Researcher: This site on a TatD family hydrolase from Bacillales mixes backbone groups that need hydrogen-bond partners with hydrophobic and charged side chains. How can a 67-residue minibinder satisfy them together?

Target sequence: MLKDGMTYMHEHTTIDLSKVKNNEDCKLDVFPETVREFKSLYEKGVRNIVDVTNIGMGRNITYVQKVAKETGINIVFSTGFYQDSFYPIHVFRESKEKLAERMIMEIVEGIRGTDANAEVIGEIGTSYNKWTETEQKVFEAVVVAHKQTKKPISTHTSIGTLGHEQVEFLKT

Starting binder: MRPEVILDDDLLIFKTRNHVNVFTTEEDDAFSDEYEEGDLLYVRFGDKLFVLDERTGVLTIRRLRRR

Predicted complex (target, then binder):
Amino acid sequence: MLKDGMTYMHEHTTIDLSKVKNNEDCKLDVFPETVREFKSLYEKGVRNIVDVTNIGMGRNITYVQKVAKETGINIVFSTGFYQDSFYPIHVFRESKEKLAERMIMEIVEGIRGTDANAEVIGEIGTSYNKWTETEQKVFEAVVVAHKQTKKPISTHTSIGTLGHEQVEFLKT
Amino acid sequence: MRPEVILDDDLLIFKTRNHVNVFTTEEDDAFSDEYEEGDLLYVRFGDKLFVLDERTGVLTIRRLRRR
């Protein structure tokens, strides 16, 4: 899975926050510049990069795989649901067991329509000074998926809030 | 906010200002040790070396080789 060498834990090779923030600058879809950056990292000993872009954040497996092929860096893909403002509508409606099943399937069987498996659960997040009911359900589902697959969890704390609460929750 | 490293049973948890990262391992005797040098915090856990830059919050991982 991981190549021998350094792994960078957090990177977004593509992300589309424009629908939520209404800001064109939130897109990170500049292929030549991304390839140049990753080649520079390769020369410094980086062999793996974790892409924490997940469902609802503009995850584009095919695009990222082209970056990987051009640079020689192994890209590790993520599953999960980011935070309340980014959730696909089904996240609000489905049980934690169903959400956990979806993440587990992306890890064990693969991401539908691709030849890639997710190997990190993330980036999952809480809102600024608020842990919404649905975000709590997603974190519960993530713990189920983590315990079943042993794959790492990576979170986001909005403007530095709720980090201690996340830690205490994830210890369970 | 100062980064924290937490070892709880078979979990290794890094808390930085903007992220929490949780790792586990199936290795026997997974926990090894941790130490600081300058702005870098080094943690050995299972077959991996984790390096946290306490100034930037950047976390990197390297697999340890057996001899």

Modeller: All structures and binding outcomes here are computed, not measured. Initially, binder strand 3 pairs with target Ile153 and Thr155, and strand 7 with target Thr7 and Met9. Binder strand 2 lies against the target helix carrying Val167. Each variant is compared with the baseline, the best design so far.

Researcher: What does Ile13→Lys + Asn21→Arg do? On strand 2, Ile13 touches target Val167; on strand 3, Asn21 hydrogen-bonds to target Ser154.

Modeller: Predicted binding is far weaker, and the binder cannot be placed reliably. Long, positive side chains may fit poorly here, though either substitution could be responsible.

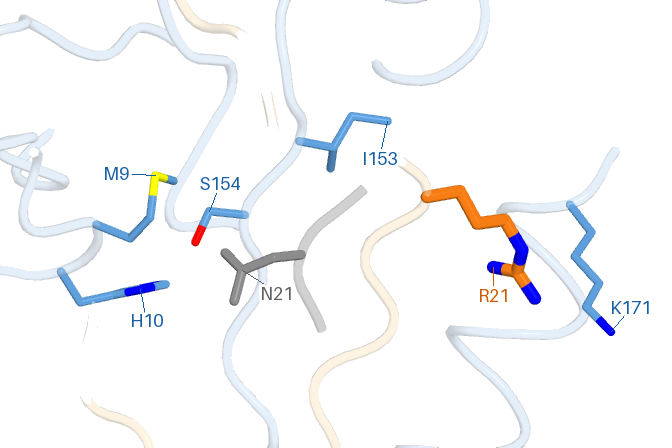
Asn21→Arg overlaid on the baseline pose, with the old side chain gray, the new one orange, and target residues including Met9, His10 and Ser154 blue. Throughout, dashed lines are the polar contacts of just the one model drawn; some don't hold up in repeat predictions, and the text doesn't count them.

Researcher: And Asn18→Asp + Val22→Phe + Ile61→Pro? Their backbones bond to target Thr157, Ile153 and Thr7, respectively, and Val22 also touches target Leu170.

Modeller: It scores far below the baseline. Asp18 keeps its bonds and Phe22 reaches target His146, but strand 7 loses its backbone bonds to target Thr7 and Met9. Proline lacks an amide hydrogen, which probably disrupts that pairing.

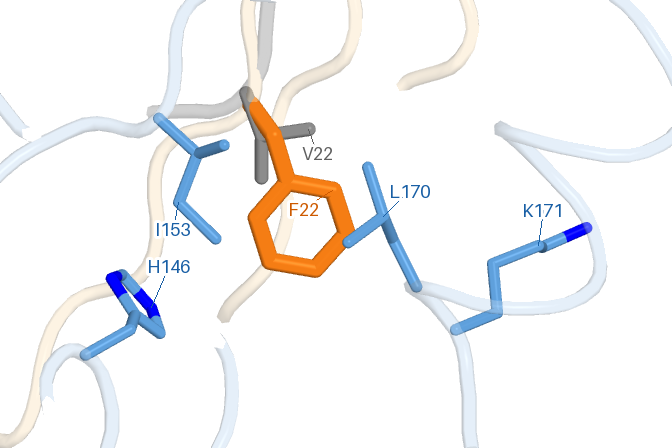
Val22→Phe beside target His146, Ile153 and Leu170.

Researcher: What about Leu59→Tyr + Arg65→His? Leu59 packs and pairs with target Met9, while loop residue Arg65 forms a salt bridge with target Asp4.

Modeller: This is a poorer predicted binder. Tyr59 still touches Met9, but the backbone bond and salt bridge disappear, and either loss could matter.

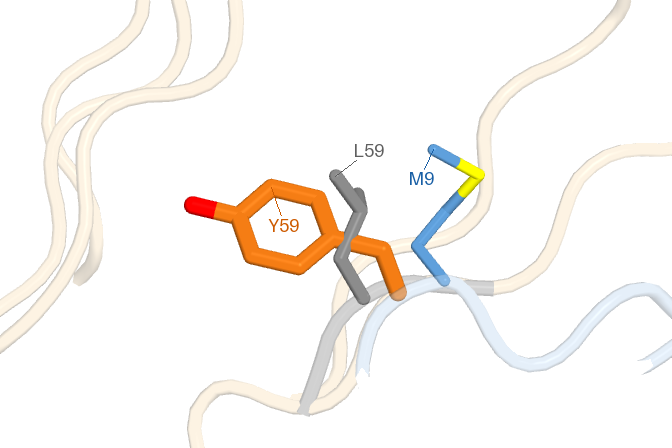
Leu59→Tyr next to target Met9.

Researcher: How does Asp8→Asn + Lys15→Leu fare? On strand 1, Asp8 touches target Lys171; on strand 2, Lys15 covers target Gly163, His164 and Val167.

Modeller: It scores above the starting design and becomes the baseline. Asn8 only grazes Lys171, while Leu15 covers the same helical patch. Leucine plausibly supplies that packing without the cost of partly burying a charge, though its effect is not isolated.

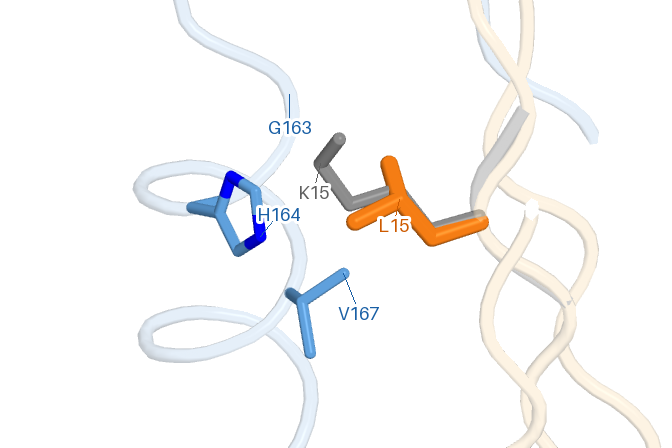
Lys15→Leu against target Gly163, His164 and Val167.

Researcher: Consider Leu15→His + Lys48→Val. Leu15 sits on that patch, and Lys48, on strand 6, brushes target Leu2.

Modeller: The pair is expected to reduce affinity. His15 keeps the same neighbours, and Val48 has no persistent contact. The more polar imidazole may suit the patch less than leucine does.

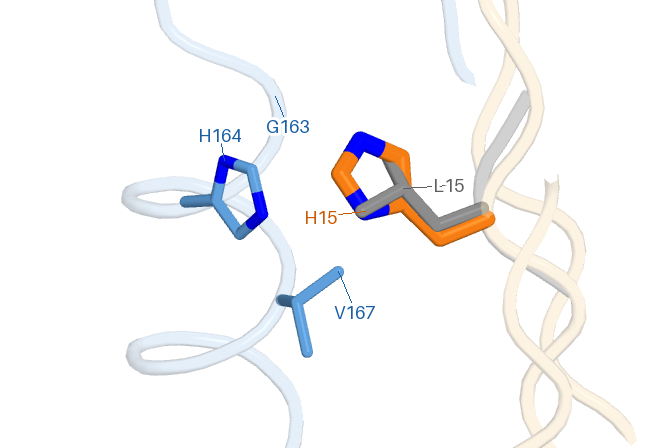
Leu15→His against target Gly163, His164 and Val167.

Researcher: And His19→Met + Asn21→Gln? Loop residue His19 touches target His10 and bonds to the target's Thr155 backbone; Asn21 bonds to target Ser154.

Modeller: Predicted binding is essentially unchanged, so the baseline stays. Met19 rests on His10 and Gln21 on Ser154, without those hydrogen bonds. Packing may compensate for them.

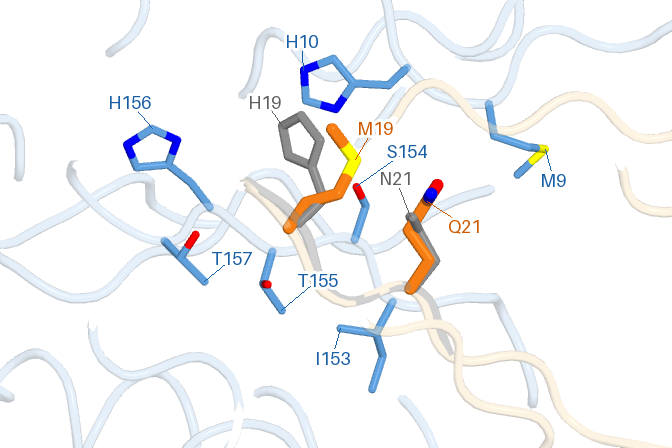
His19→Met + Asn21→Gln near target His10, Ser154 and Thr155.

Researcher: What happens with Ile13→Leu + Arg63→Phe? Ile13 meets target Val167, and Arg63, on strand 7, skims target Leu2, Asp4 and Gly5.

Modeller: The variant is a much poorer predicted binder, with no dependable bound structure to explain why. Isoleucine's beta branching favors strands and may matter, but so may losing the arginine.

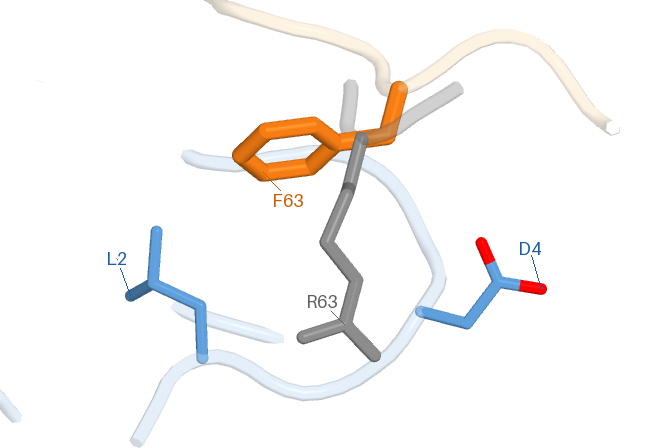
Arg63→Phe with target Leu2 and Asp4.

Researcher: Take Leu15→Ala + Arg62→Tyr. Leu15 covers the helical patch, while Arg62 has marginal contact with target Gly5.

Modeller: It scores far below the baseline. Tyr62 packs against target Gly5 and Met6, but Ala15 scarcely reaches target Val167, and binder Ile13 loses that contact. Alanine is probably too small to cover the helix.

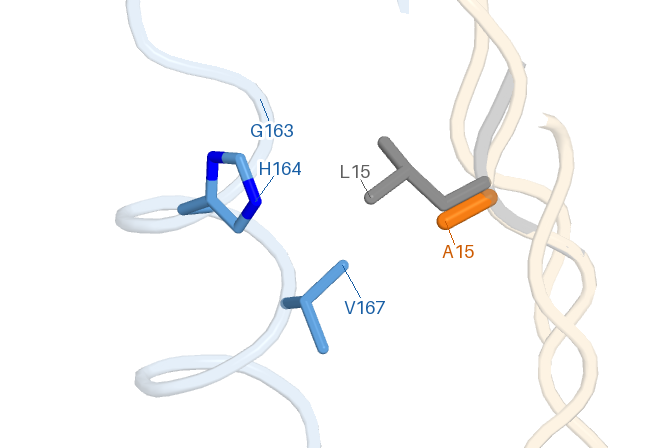
Leu15→Ala facing target Gly163, His164 and Val167.

Researcher: What of Leu59→Thr + Ile61→Leu? Both original residues touch target Met9 and make strand 7's backbone bonds.

Modeller: Predicted binding is weaker. Those contacts all persist, so they don't explain the result; a less snug hydrophobic fit around Met9 is possible.

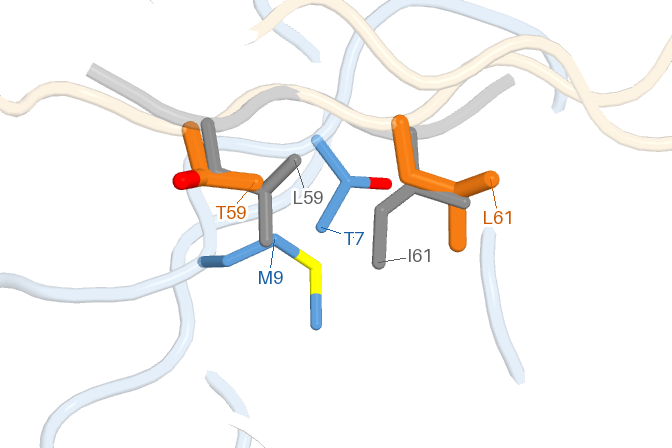
Leu59→Thr + Ile61→Leu alongside target Thr7 and Met9.

Researcher: And Ile6→Asp + His19→Gln + Val58→Lys? Ile6 grazes target Val167 and Lys171, His19 engages target His10 and Thr155, and Val58 has no stable partner.

Modeller: Together they are expected to reduce affinity greatly. Asp6 and Lys58 gain salt bridges to target Lys171 and Glu11, respectively, while Gln19 bonds to His10 instead of Thr155. The new ion pairs may not repay the cost of stripping water from their charges.

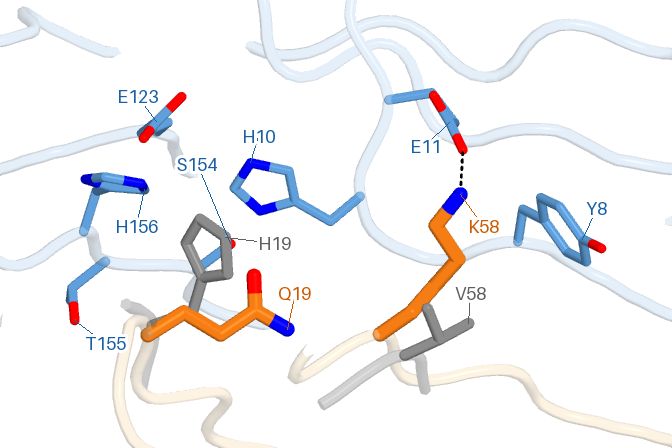
His19→Gln + Val58→Lys near target His10, Glu11 and Thr155.

Researcher: How about Ile13→Trp + Asn21→Leu + Thr60→Val? Ile13 touches target Val167, Asn21 bonds to target Ser154, and Thr60 lies against target Met6 and Tyr8.

Modeller: Predicted binding is much weaker, and no trustworthy pose emerges. Tryptophan may crowd the helix. This echoes the earlier Ile13 replacements, although each comes with other substitutions.

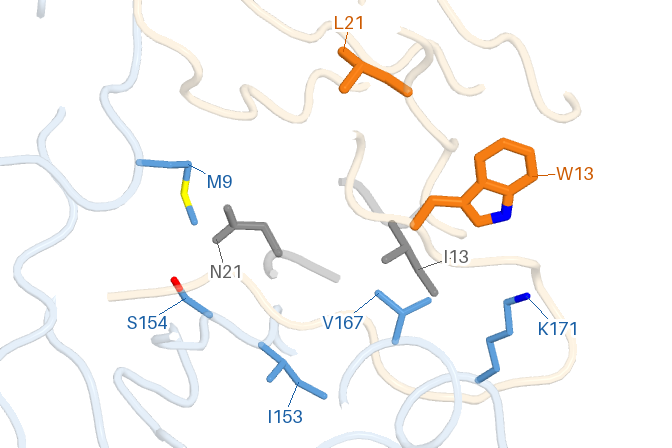
Ile13→Trp + Asn21→Leu overlaid on the baseline pose, near target Met9, Ser154 and Val167.

Researcher: What does Leu7→Phe + Leu11→Gln + Arg63→Thr do? Leu7 has no lasting target contact, Leu11 on strand 2 touches target Lys171, and Arg63 skims the target's N-terminal end.

Modeller: It is a better predicted binder, and all three substitutions enter the baseline. Gln11 retains the Lys171 contact and hydrogen-bonds to target Thr172 and the backbones of target Leu170 and Thr172. Binder Asp10 also gains a salt bridge to target Lys150. Phe7 makes no steady contact and Thr63 very little, so the glutamine amide is the likeliest contributor.

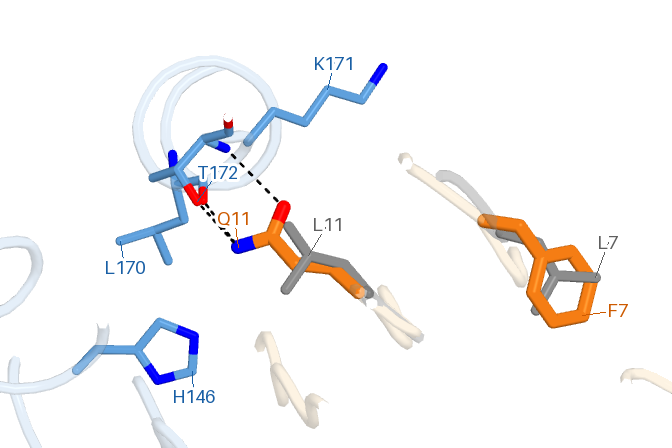
Leu7→Phe + Leu11→Gln with target His146, Leu170, Lys171 and Thr172.

Researcher: Consider Asn8→Tyr + Thr24→Ser. Asn8 now rests on target Lys171; Thr24, on strand 3, touches target His146 and bonds to the target's Lys150 backbone.

Modeller: That scores below the baseline. The tyrosine adds contact with target Thr172, while Ser24 trades both threonine contacts for a hydrogen bond to His146. Threonine's methyl group may help orient its hydroxyl toward Lys150.

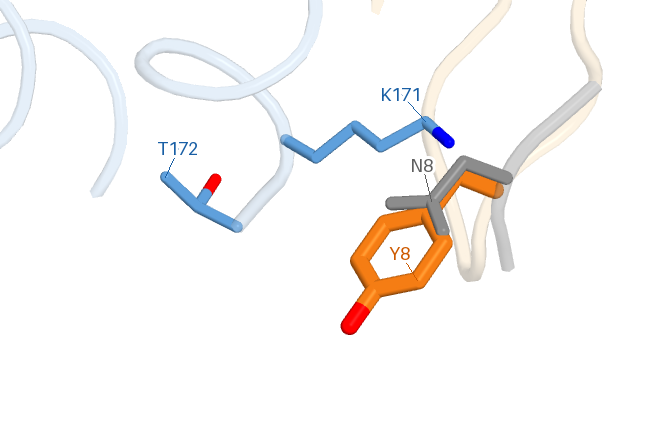
Asn8→Tyr beside target Lys171 and Thr172.

Researcher: And Val22→Phe + Phe23→Trp on strand 3? Val22 sits against target Ile153 and Leu170, and Phe23 against target Met9 and Pro152.

Modeller: This is a far poorer predicted binder. Both keep their partners and Phe22 adds target His146, but binder Asp10 loses its salt bridge and binder Gln11 its bond to Leu170. Extra bulk may displace neighbouring contacts, consistent with the earlier Phe22 variant.

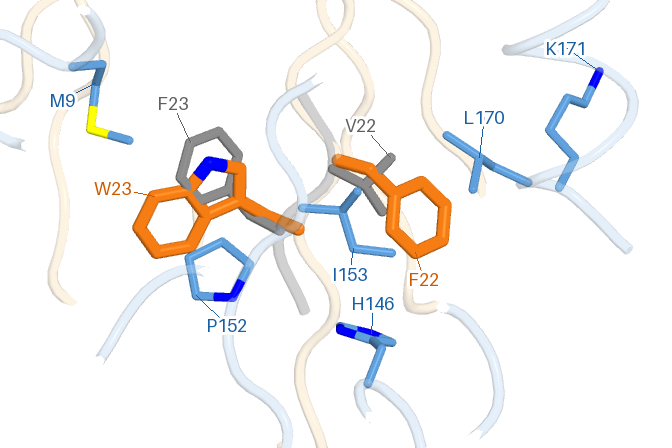
Val22→Phe + Phe23→Trp among target Met9, His146, Pro152, Ile153 and Leu170.

Researcher: What about Asn8→Thr + His19→Leu + Thr60→Gln? Asn8 touches target Lys171, His19 engages target His10 and Thr155, and Thr60 spans target Met6 to Tyr8.

Modeller: Predicted binding is far weaker, with no reliable placement, so the cause is unclear. Leucine cannot make histidine's side-chain hydrogen bond, but the tolerated Met19 variant lacks it too.

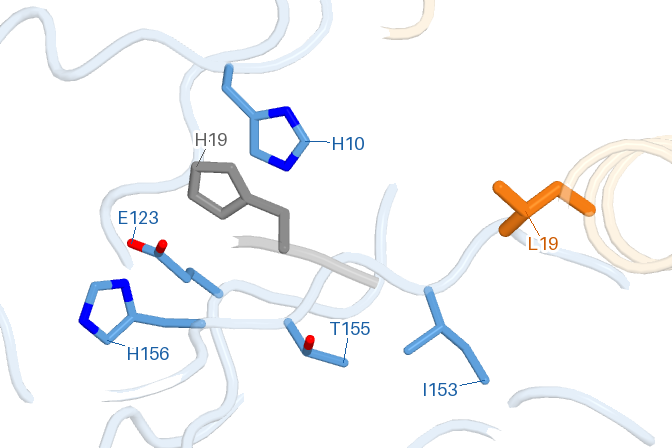
His19→Leu overlaid on the baseline pose, near target His10, Glu123 and Thr155.

Researcher: Take Asn21→Leu + Leu59→Phe. Asn21 bonds to target Ser154, and Leu59 packs and pairs with target Met9.

Modeller: The pair is expected to enhance affinity and is carried forward. Leu21 nestles against target Met9, His10 and Ser154. Phe59 touches Met9, while its backbone now pairs with target Thr7. Fuller hydrophobic cover around Met9 is a plausible reason. Leu21 also appears in the Trp13 variant, suggesting that its companions cause the drop there.

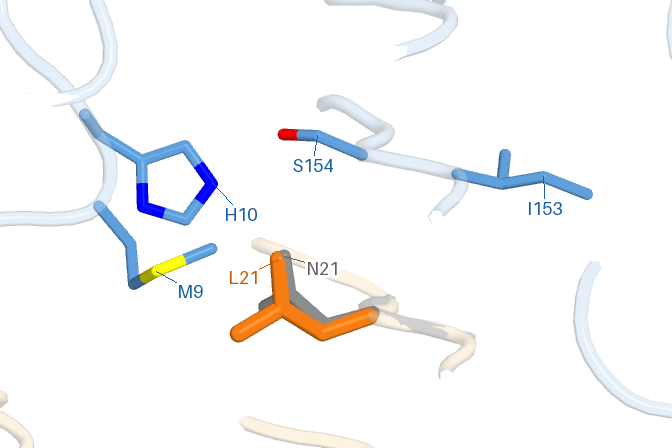
Asn21→Leu among target Met9, His10, Ile153 and Ser154.

Researcher: How does Ile6→Met + Leu15→Thr fare? Ile6, on strand 1, brushes target Val167 and Lys171, and Leu15 covers the helical patch.

Modeller: It scores below the baseline. The methionine packs against both Val167 and Lys171, but Thr15 hardly reaches the helix, and binder Glu4 loses packing with target His164. As with alanine, a shorter residue at binder position 15 seems to leave the patch uncovered.

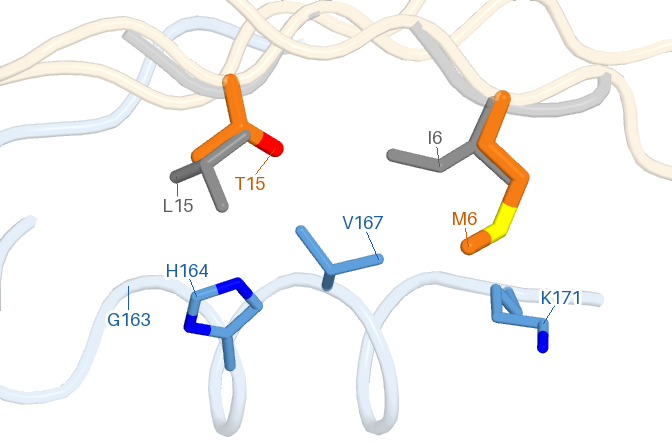
Ile6→Met + Leu15→Thr facing target Gly163, His164, Val167 and Lys171.

Researcher: And Gln11→Arg + Thr24→Ala + Phe59→Leu? Gln11 bonds to target His146, Leu170 and Thr172, Thr24 bonds to target Lys150, and Phe59 touches target Met9.

Modeller: Predicted binding is weaker. Arg11 bonds to the target backbone at Leu170 and Lys171 but loses the His146 and Thr172 bonds, and Ala24 merely touches Lys150. Leu59 keeps phenylalanine's partners, though binder Phe23 leaves Met9. Both lost hydrogen bonds and thinner packing could contribute.

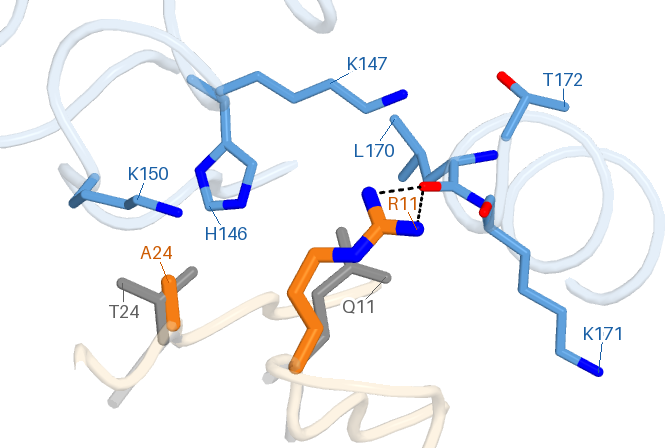
Gln11→Arg + Thr24→Ala near target His146, Lys150, Leu170 and Thr172.

Researcher: What happens with Asn18→Ser + Val20→Ser + Thr60→Ser? Asn18 bonds to target Thr157, Val20 pairs with target Thr155 and packs against it and target Val167, and Thr60 touches target Gly5 and Met6.

Modeller: It scores far below the baseline. The backbone bonds survive and Ser20 adds a hydrogen bond to Thr155, but valine's packing vanishes and Ser60 only skims its neighbours. Strand pairing probably needs side-chain packing to support it.

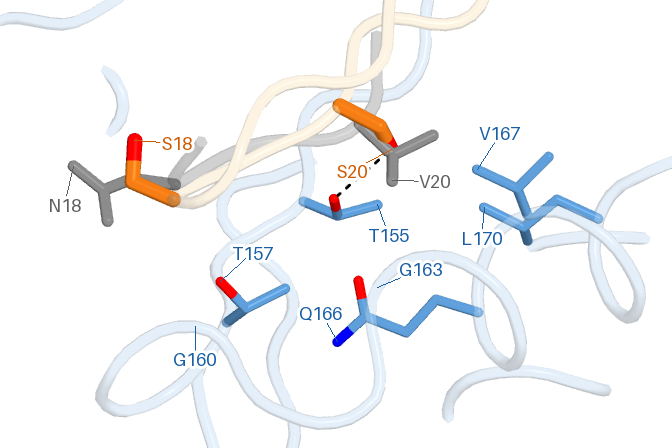
Asn18→Ser + Val20→Ser near target Thr155, Thr157 and Val167.

Researcher: Which design is best overall?

Modeller: The one carrying Leu7→Phe + Asp8→Asn + Leu11→Gln + Lys15→Leu + Asn21→Leu + Leu59→Phe + Arg63→Thr. It is a far better predicted binder than the starting design, with a confidently modelled interface.

Final sequence: MRPEVIFNDDQLIFLTRNHVLVFTTEEDDAFSDEYEEGDLLYVRFGDKLFVLDERTGVFTIRTLRRR

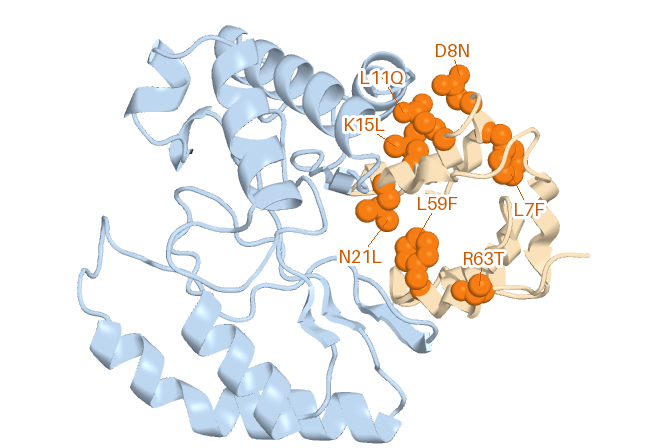
The final complex, with the target pale blue, the binder pale orange, and side chains that differ from the start as orange spheres.

Researcher: So what does this target want from a binder?

Modeller: The predictions favor backbone pairing along two edges: binder residues 18, 20 and 22 with target Thr157, Thr155 and Ile153, and binder residues 59 and 61 with target Thr7 and Gly5. Around these, they favor well-fitted hydrophobic side chains: binder Ile13, Leu15, Val20 and Val22 against the target helix bearing Val167 and Leu170, and binder Leu21, Phe23 and Phe59 around target Met9. At the rim, they favor neutral hydrogen-bonding groups, with binder Gln11 reaching the target's C-terminal end and binder Thr24 the target's Lys150 backbone.

Because substitutions come in groups, individual preferences remain inferences. On the binder, the predictions argue against replacing Ile13, small or polar residues at 15 and 20, an aromatic ring at 22, and proline in a pairing strand. They also discourage giving up existing packing or hydrogen bonds simply to gain a new contact.